# Minibinder swaps against a CdiI immunity protein

The target is a CdiI immunity protein domain-containing protein from Pseudomonadota.

Target sequence: MMTSDITYCIFEYMYRDGSNYKAWDSLLLSGEPTQEDITALKECLESGEYFVAEQVGIPPVYKELWDLSGGPTDDDHALHEFVALRAATEEERRSMPLFGELSYLLKTFQAVNKWDYSLSPNFETCFWR

Starting binder: GRIDLSEPDDPVNTAGDSPDVARARELVERAEAADPDERDRLALELRALPREALAQPDILRRIRRLARKSPKLASYPPDTRAGRLAALR

Predicted structure:
């Protein structure tokens, strides 16, 4: 099988609060996403789904929800959700700034021993007002 | 644009749950099936758990759905995003 020419991928993630309001974002990364990469990533995630964005250097997206409500609420928490790792479209490659390398992102996740909620301001300042 | 709170959540992997998270899931499941008096008792047990256990996103959303149906369970902090948005209108 010939090696793919795809050299860019998209890391999709989201934040869902306790009222099920959602915010999404995507990061353009260099590297070819494989099923092994997805499996390795999910093995790092809390409950196979969750991560503390601040702990792995991913821009948190919960501030979009703060803007809707005039600030953080008791529905807010420390965790973002992994959505997808997939090949980037040609338009995405042209239009999105490069965030970083896939291999570096995976190493950063794999280096996490324990997800530390206290690293997210959304947890310390909002949950138990 | 708003998301309906009644939508079911995707299943999560519970095999690695800490004892506190596992307890929180048990209490929520029981509260979902309970009459109002039993829900009040279960709410006290839930409030005794560490905040990290209650802050799992799927657990938190289930607690919020229960609170919509049982005002006494809402003794858990009531300042939700849905409530703020309703008040702003």
């Amino acid at each position: 099988m010939m090696t793919s020419d795809i050299t860019y991928c998209i890391f999709e993630y989201m934040y869902r609060d306790g009222s099920n309001y959602k915010a999404w974002d995507s990061l353009l990364l260099s590297g070819e996403p494989t099923q092994e990469d997805i499996t390795a990533l999910k093995e790092c995630l809390e409950s196979g789904e969750y991560f503390v964005a601040e702990q792995v250097g991913i821009p948190p997206v919960y501030k979009e929800l703060w803007d809707l409500s005039g600030g953080p609420t008791d529905d807010d928490h420390a965790l973002h959700e992994f959505v997808a790792l997939r090949a980037a479209t040609e338009e995405e490659r042209r239009s999105m700034p490069l965030f970083g390398e896939l291999s570096y992102l995976l190493k950063t996740f794999q280096a996490v021993n324990k997800w530390d909620y206290s690293l997210s301001p959304n947890f310390e300042t909002c949950f138990w007002r | 644009g708003r998301i309906d709170l009644s939508e079911p959540d995707d299943p999560v992997n519970t095999a690695g749950d800490s004892p506190d998270v596992a307890r929180a899931r048990e209490l929520v499941e029981r509260a979902e099936a309970a009459d109002p008096d039993e829900r009040d008792r279960l709410a006290l047990e839930l409030r005794a758990l560490p905040r990290e256990a209650l802050a799992q996103p799927d657990i938190l959303r289930r607690i919020r759905r229960l609170a919509r149906k049982s005002p006494k369970l809402a003794s858990y902090p009531p300042d939700t995003r849905a409530g703020r948005l309703a008040a702003l209108r």

All structures and changes in binding described here come from computation, not from experiment.

## Round 1: L60S and R84M

Swapping L60S and R84M into the starting design, the first template, is predicted to be deleterious. Binder Leu60, in helix 4, rests against target Gly18 and Asp75, while Arg84, in helix 6, hydrogen-bonds to the backbone of target Ser69 and Pro72. The variant cannot be placed reliably, so the cause is an inference: serine offers less packing surface, and methionine's side chain cannot donate hydrogen bonds.

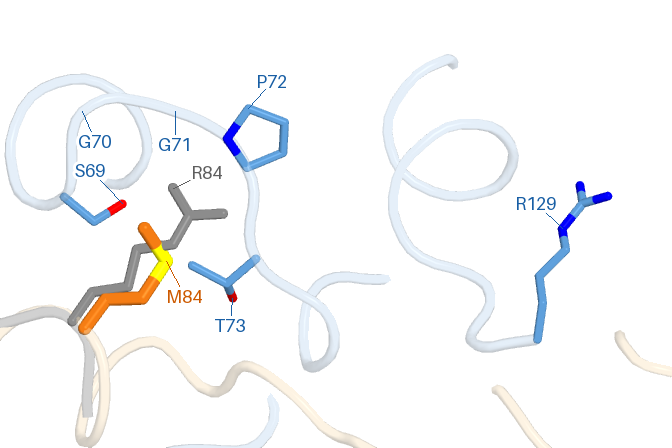
R84M near target Ser69, Pro72 and Thr73, with the old side chain gray, the new one orange and target residues blue. Dashes in these pictures mark polar contacts in a single prediction; the text follows the consensus of the predictions, so the two can differ.

## Round 2: V12R and R84N

With V12R and R84N, the binder is less likely to bind, by the model. The template's loop residue Val12 lies against target Tyr50, a nonpolar contact that a long, charged arginine may suit poorly. Asparagine at binder position 84 can donate hydrogen bonds but has less reach than arginine. No dependable pose emerges to show which change matters.

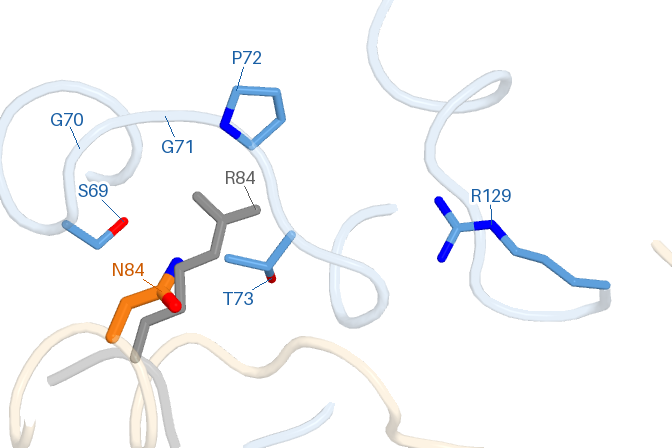
R84N beside the target stretch from Ser69 to Thr73.

## Round 3: L54Y and T80K

L54Y and T80K together are predicted to destabilize the complex severely. Binder Leu54, in helix 3, meets target Trp128, and binder Thr80 sits in a loop against target Asp75. Lysine might seem a natural partner for that aspartate, but both replacements are larger and may crowd their sites. The variant's placement is too uncertain to confirm this.

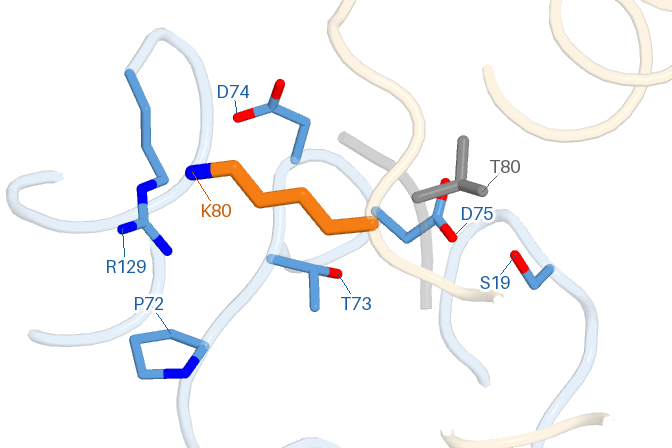
T80K near target Thr73, Asp74 and Asp75, with the variant laid onto the template's pose.

## Round 4: R81F and R84W

The variant carrying R81F and R84W is far inferior by the score. Binder Arg81, in helix 6, forms salt bridges with target Asp17 and Asp76, hydrogen-bonds to Ser69 and the Leu65 backbone, and lies along Tyr21 and Thr73. Aromatic rings in place of both arginines cannot reproduce that charged network, which may be why no convincing complex is found.

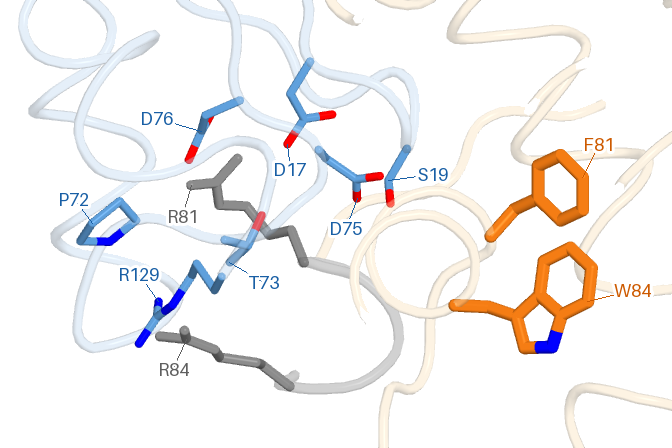
R81F and R84W near target Asp17, Pro72, Thr73 and Asp76, with the variant overlaid on the template's pose.

## Round 5: D4L and L85N

Combining D4L with L85N is predicted to be deleterious. Binder Asp4, in the N-terminal loop, only grazes target Asn20, whereas Leu85 in helix 6 nestles against target Tyr21 and Leu68. A polar asparagine is plausibly a poor match for that hydrophobic patch, though the swaps are not separated and the variant has no trustworthy pose.

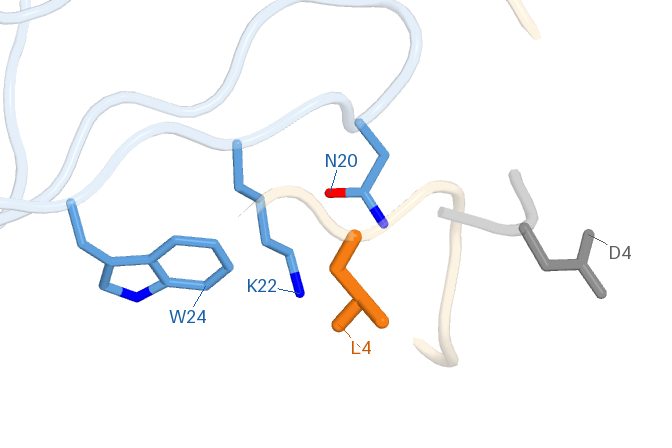
D4L near target Asn20, Lys22 and Trp24, with the variant placed on the template's pose.

## Round 6: G1R and I3V

G1R and I3V are predicted to be beneficial, and the variant becomes the template. Binder position 1 makes no lasting contact before or after, and position 3 merely trades a glancing touch on target Lys22 for one on Ser19. The gains lie elsewhere: binder Glu7 forms a salt bridge with target Lys22, binder Val12 meets target Ser47, and binder Arg47 meets target Arg129. The N-terminal loop may settle differently, but the swapped residues' own contacts do not explain the result.

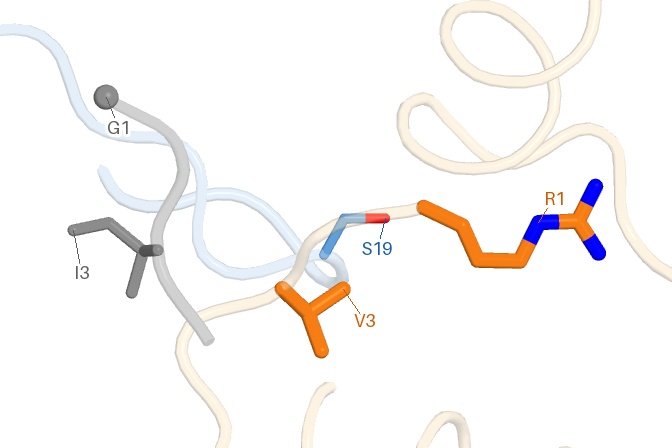
I3V and G1R with target Ser19, the old binder laid onto the new pose.

## Round 7: V3I and R81L

V3I with R81L makes the binder much less likely to bind, by the model. The first swap restores the starting residue at a position that only brushes target Ser19. The second removes the charge that pairs with target Asp17 and Asp76, which seems the heavier loss, although the variant cannot be positioned with confidence.

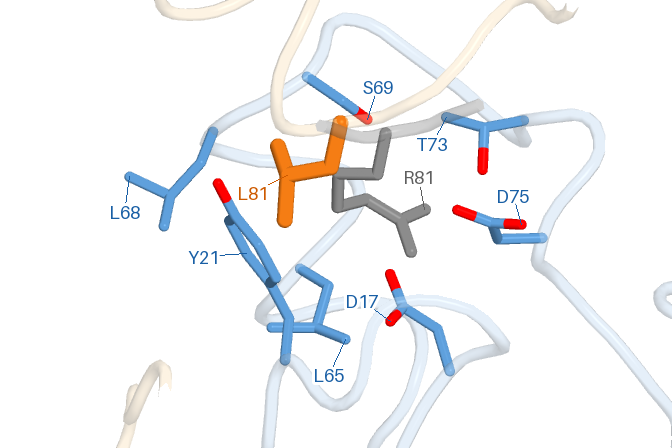
R81L among target Asp17, Tyr21, Leu65 and Ser69.

## Round 8: E7A and R51A

The swaps E7A and R51A are predicted to be strongly deleterious. In the template, loop residue Glu7 pairs with target Lys22, and Arg51 in helix 3 lies against target Phe123 and Glu124 and hydrogen-bonds to their backbone. Alanine has neither the charge nor the reach for these roles. With no reliable pose, either truncation or both could be responsible.

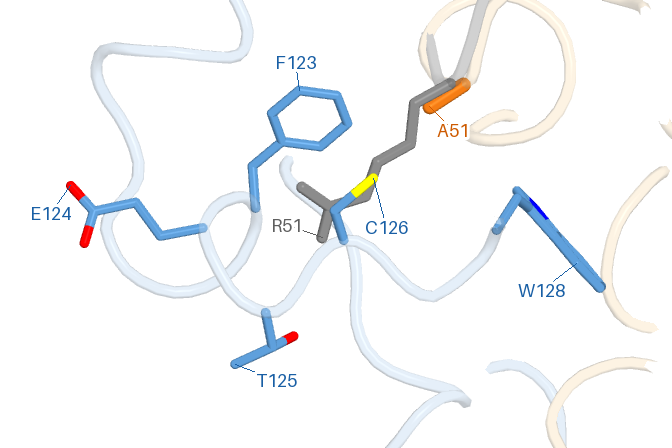
R51A beside target Phe123, Glu124 and Cys126.

## Round 9: D9F and N13F

Introducing D9F and N13F is predicted to destabilize the complex. These binder loop positions give up a salt bridge to target Arg16 and a backbone hydrogen bond to target Ser47, respectively, and neither phenylalanine finds a steady partner. The pose shifts: binder Gln56 gains contact with target Tyr50, but binder Glu7 and Val12 lose their holds. The loop appears to depend on its polar attachments.

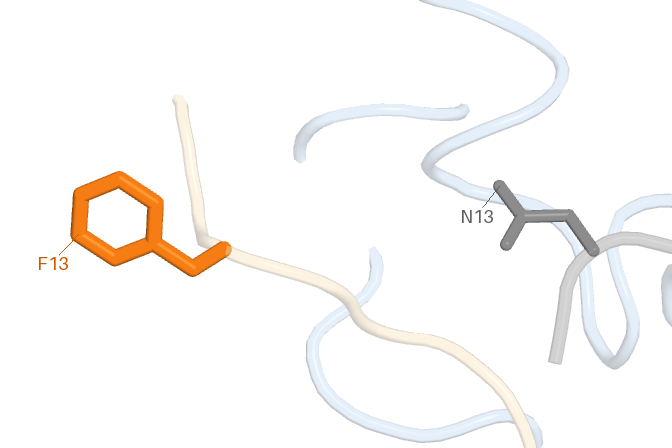
N13F, with the old binder laid onto the new pose and no target residue near enough to draw.

## Round 10: A48E and P77F

A48E and P77F are predicted to stabilize the complex greatly, and both enter the template. Binder position 48, in helix 2, has no steady target contact with either side chain. Loop residue Pro77 also had none, but Phe77 reaches target Asp74 and Trp128, and the neighboring binder Tyr76 now leans on Trp128 too.

Aromatic packing around the tryptophan is the likeliest explanation, although P77F is not tested alone. The gain comes despite binder Arg51 and Arg64 losing hydrogen bonds to the target backbone.

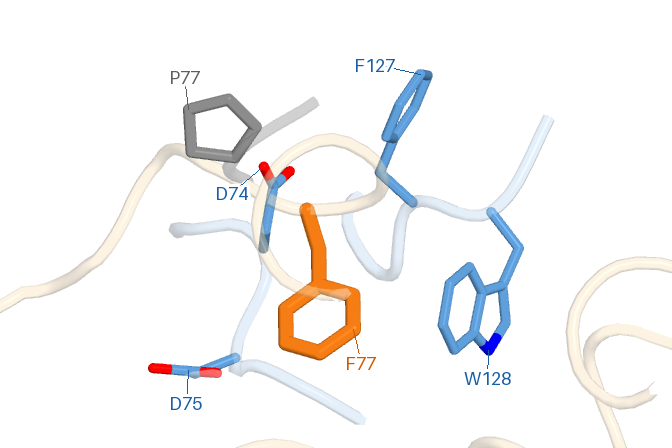
P77F near target Asp74 and Trp128, with the old binder overlaid on the new pose.

## Round 11: E48A and Y76L

The pair E48A and Y76L is inferior by the score. Binder position 48 again stays clear of the target. In helix 5, leucine fails to keep Tyr76's contact with target Trp128, and binder Ile63 loses that tryptophan as well. Thinner packing there is a reasonable explanation, but an indirect contribution from Glu48 cannot be excluded.

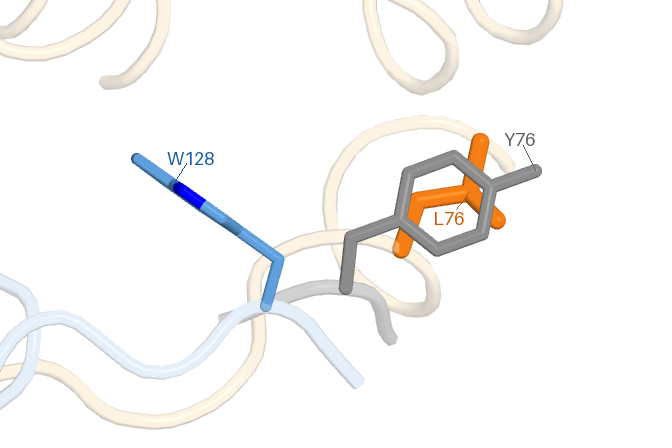
Y76L beside target Trp128.

## Round 12: V3Q and I63F

After V3Q and I63F, the design is less likely to bind, by the model. The template's Val3 sits against target Tyr21, whereas glutamine only skims Tyr21, Lys22 and Leu65. In helix 4, Phe63 loses the contact Ile63 made with target Trp128, and binder Tyr76 also leaves that ring. New contacts, including a hydrogen bond from binder Arg64 to target Ser19, do not compensate. Fit around Trp128 seems to matter more than aromatic character alone.

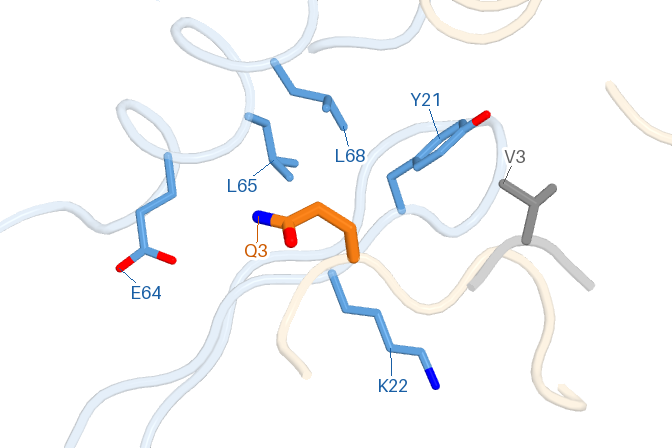
V3Q near target Tyr21, Lys22 and Leu65, with the old binder placed on the new pose.

## Round 13: R2Y and R81I

R2Y plus R81I is predicted to be highly deleterious. Binder Arg2, in the N-terminal loop, has only fleeting contact with target Asn20 and Tyr21, while binder Arg81 bridges target Asp17 and Asp76. No credible pose results. Isoleucine, like phenylalanine and leucine before it, would presumably leave those aspartates without their positive partner.

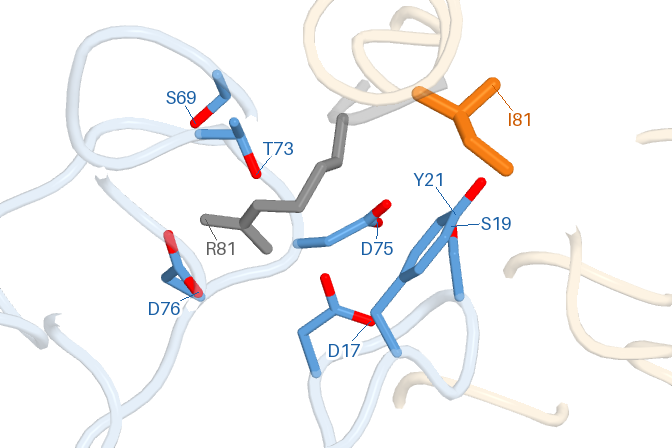
R81I among target Asp17, Tyr21, Ser69 and Asp76.

## Round 14: T80S and L85I

The variant with T80S and L85I is superior by the score and takes over as the template. Binder Ser80, like threonine, touches the target only lightly. Ile85 keeps leucine's contacts with target Tyr21 and Leu68 and adds Ser69.

Elsewhere, binder Leu60 reaches target Trp128, binder Arg51 hydrogen-bonds to the backbone of target Cys126, and the backbone of binder Arg81 bonds to target Asp75. Binder Arg61 loses its salt bridge to target Glu81, and binder Tyr76 comes off Trp128. These conservative swaps may refine the seating of helix 6, though neither can be credited alone.

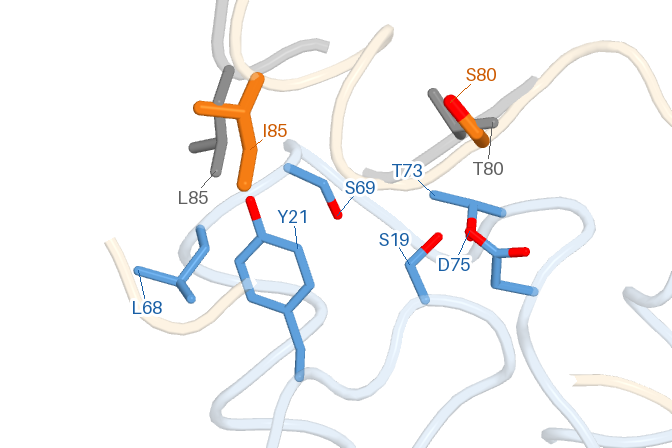
L85I and T80S with target Tyr21, Leu68, Ser69 and Asp75.

## Round 15: Q56D and D79G

Q56D and D79G are predicted to destabilize the complex markedly. Binder loop residue Gln56 hydrogen-bonds to target Glu46 and Tyr117; aspartate loses those bonds and brings a negative charge close to Glu46. Binder Gly79, in another loop, keeps the backbone-to-backbone bond with target Asp74 but loses Asp79's packing against Thr73 and Asp74. Binder Leu5, Val12 and Asn13 shed contacts too. Repulsion at one site and a looser loop at the other probably outweigh any relief from removing the charge beside Asp74.

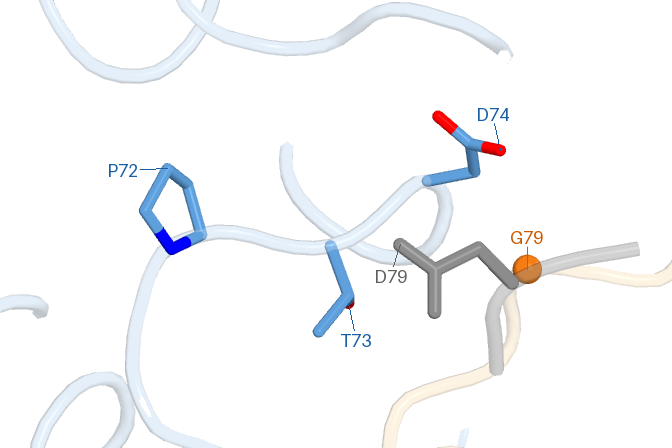
D79G next to target Pro72, Thr73 and Asp74.

## Round 16: V3I and R81L

On the current template, V3I and R81L are again predicted to be strongly deleterious. This time there is a pose to inspect. Binder Ile3 keeps target Tyr21 and adds Leu68. Binder Leu81 fits against target Tyr21, Leu68 and Ser69, but arginine's hydrogen bonds and its salt bridges to Asp17 and Asp76 are gone. This suggests that hydrophobic packing cannot substitute for the polar network.

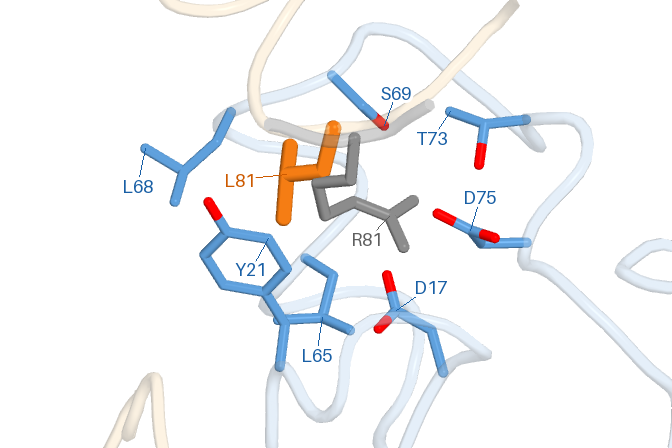
R81L with target Asp17, Tyr21, Leu68 and Ser69.

## Round 17: P78K and R84S

Together, P78K and R84S are predicted to be roughly neutral, so the template is unchanged. Binder Ser84 still touches target Ser69 but drops arginine's bonds to the Ser69 and Pro72 backbone. In the binder loop, Lys78 forms a backbone hydrogen bond to target Asp74, which proline only grazed, and binder Asp79 rearranges its own bonds to that residue. Either Arg84 is dispensable here, or the new contacts offset its loss.

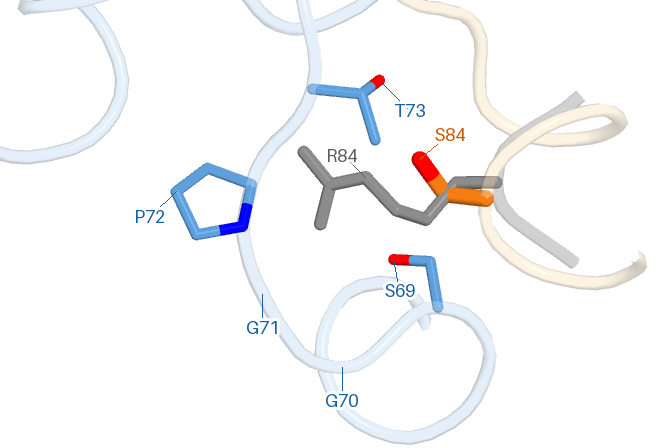
R84S beside target Ser69, Gly71 and Pro72.

## Round 18: Y76F and F77R

With Y76F and F77R, the binder is far less likely to bind, by the model. Binder Phe76 loses the backbone hydrogen bond that Tyr76 shares with target Arg129. Binder Arg77 bonds to the backbone of target Asp74 and touches Phe127, but no longer covers Trp128. The distant binder residues Asp9 and Val12 also lose contacts. A positive charge near Asp74 apparently does not make up for these losses.

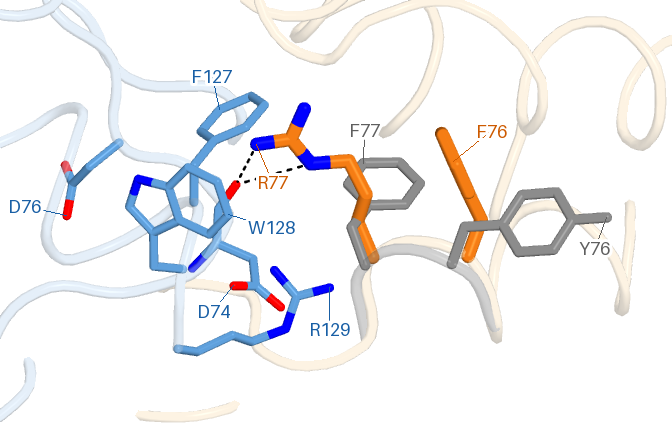
F77R and Y76F near target Asp74, Phe127, Trp128 and Arg129.

## The design with G1R, I3V, A48E, P77F, T80S and L85I

The best design is the template from round 14, which also carries the swaps of rounds 6 and 10. It is far superior to the start by the score, and its interface is predicted with confidence.

Final binder: RRVDLSEPDDPVNTAGDSPDVARARELVERAEAADPDERDRLALELRELPREALAQPDILRRIRRLARKSPKLASYFPDSRAGRIAALR

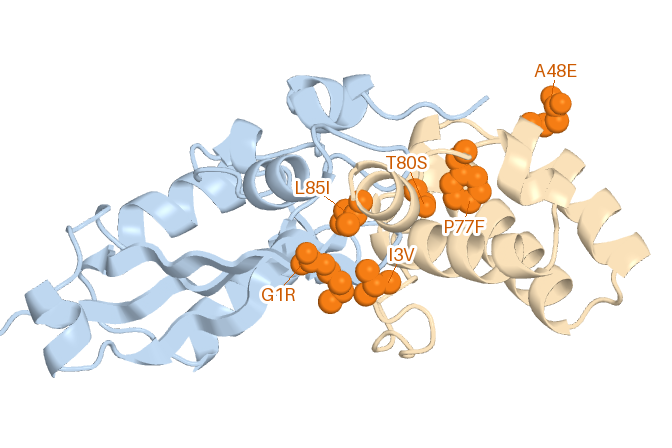
The whole final complex, with the target pale blue, the binder pale orange and side chains that differ from the start as orange spheres.

## What this target wants from a binder

The predictions most consistently favor arginine at binder position 81, facing target Asp17 and Asp76. Every variant with a hydrophobic residue there fares much worse, whatever the accompanying swap. They also favor nonpolar cover for target Trp128, supplied by binder Leu54, Leu60, Ile63 and an aromatic Phe77, and branched aliphatic side chains at binder positions 3 and 85 for the patch around target Tyr21.

Around these sites, the favored binder keeps its polar partners: Gln56 for target Glu46 and Tyr117, Arg51 for the target backbone near Cys126, Glu7 and Asp9 for target Lys22 and Arg16, and Asp79 along target Asp74. Binder position 84 looks more negotiable, since serine is tolerated alongside P78K.

The predictions disfavor an acid beside target Glu46, a polar residue at binder position 85, and phenylalanines in place of the loop's Asp9 and Asn13. Added bulk at binder positions 54, 63 and 80 also accompanies losses. Because all swaps come in pairs, each of these single-position preferences remains an inference.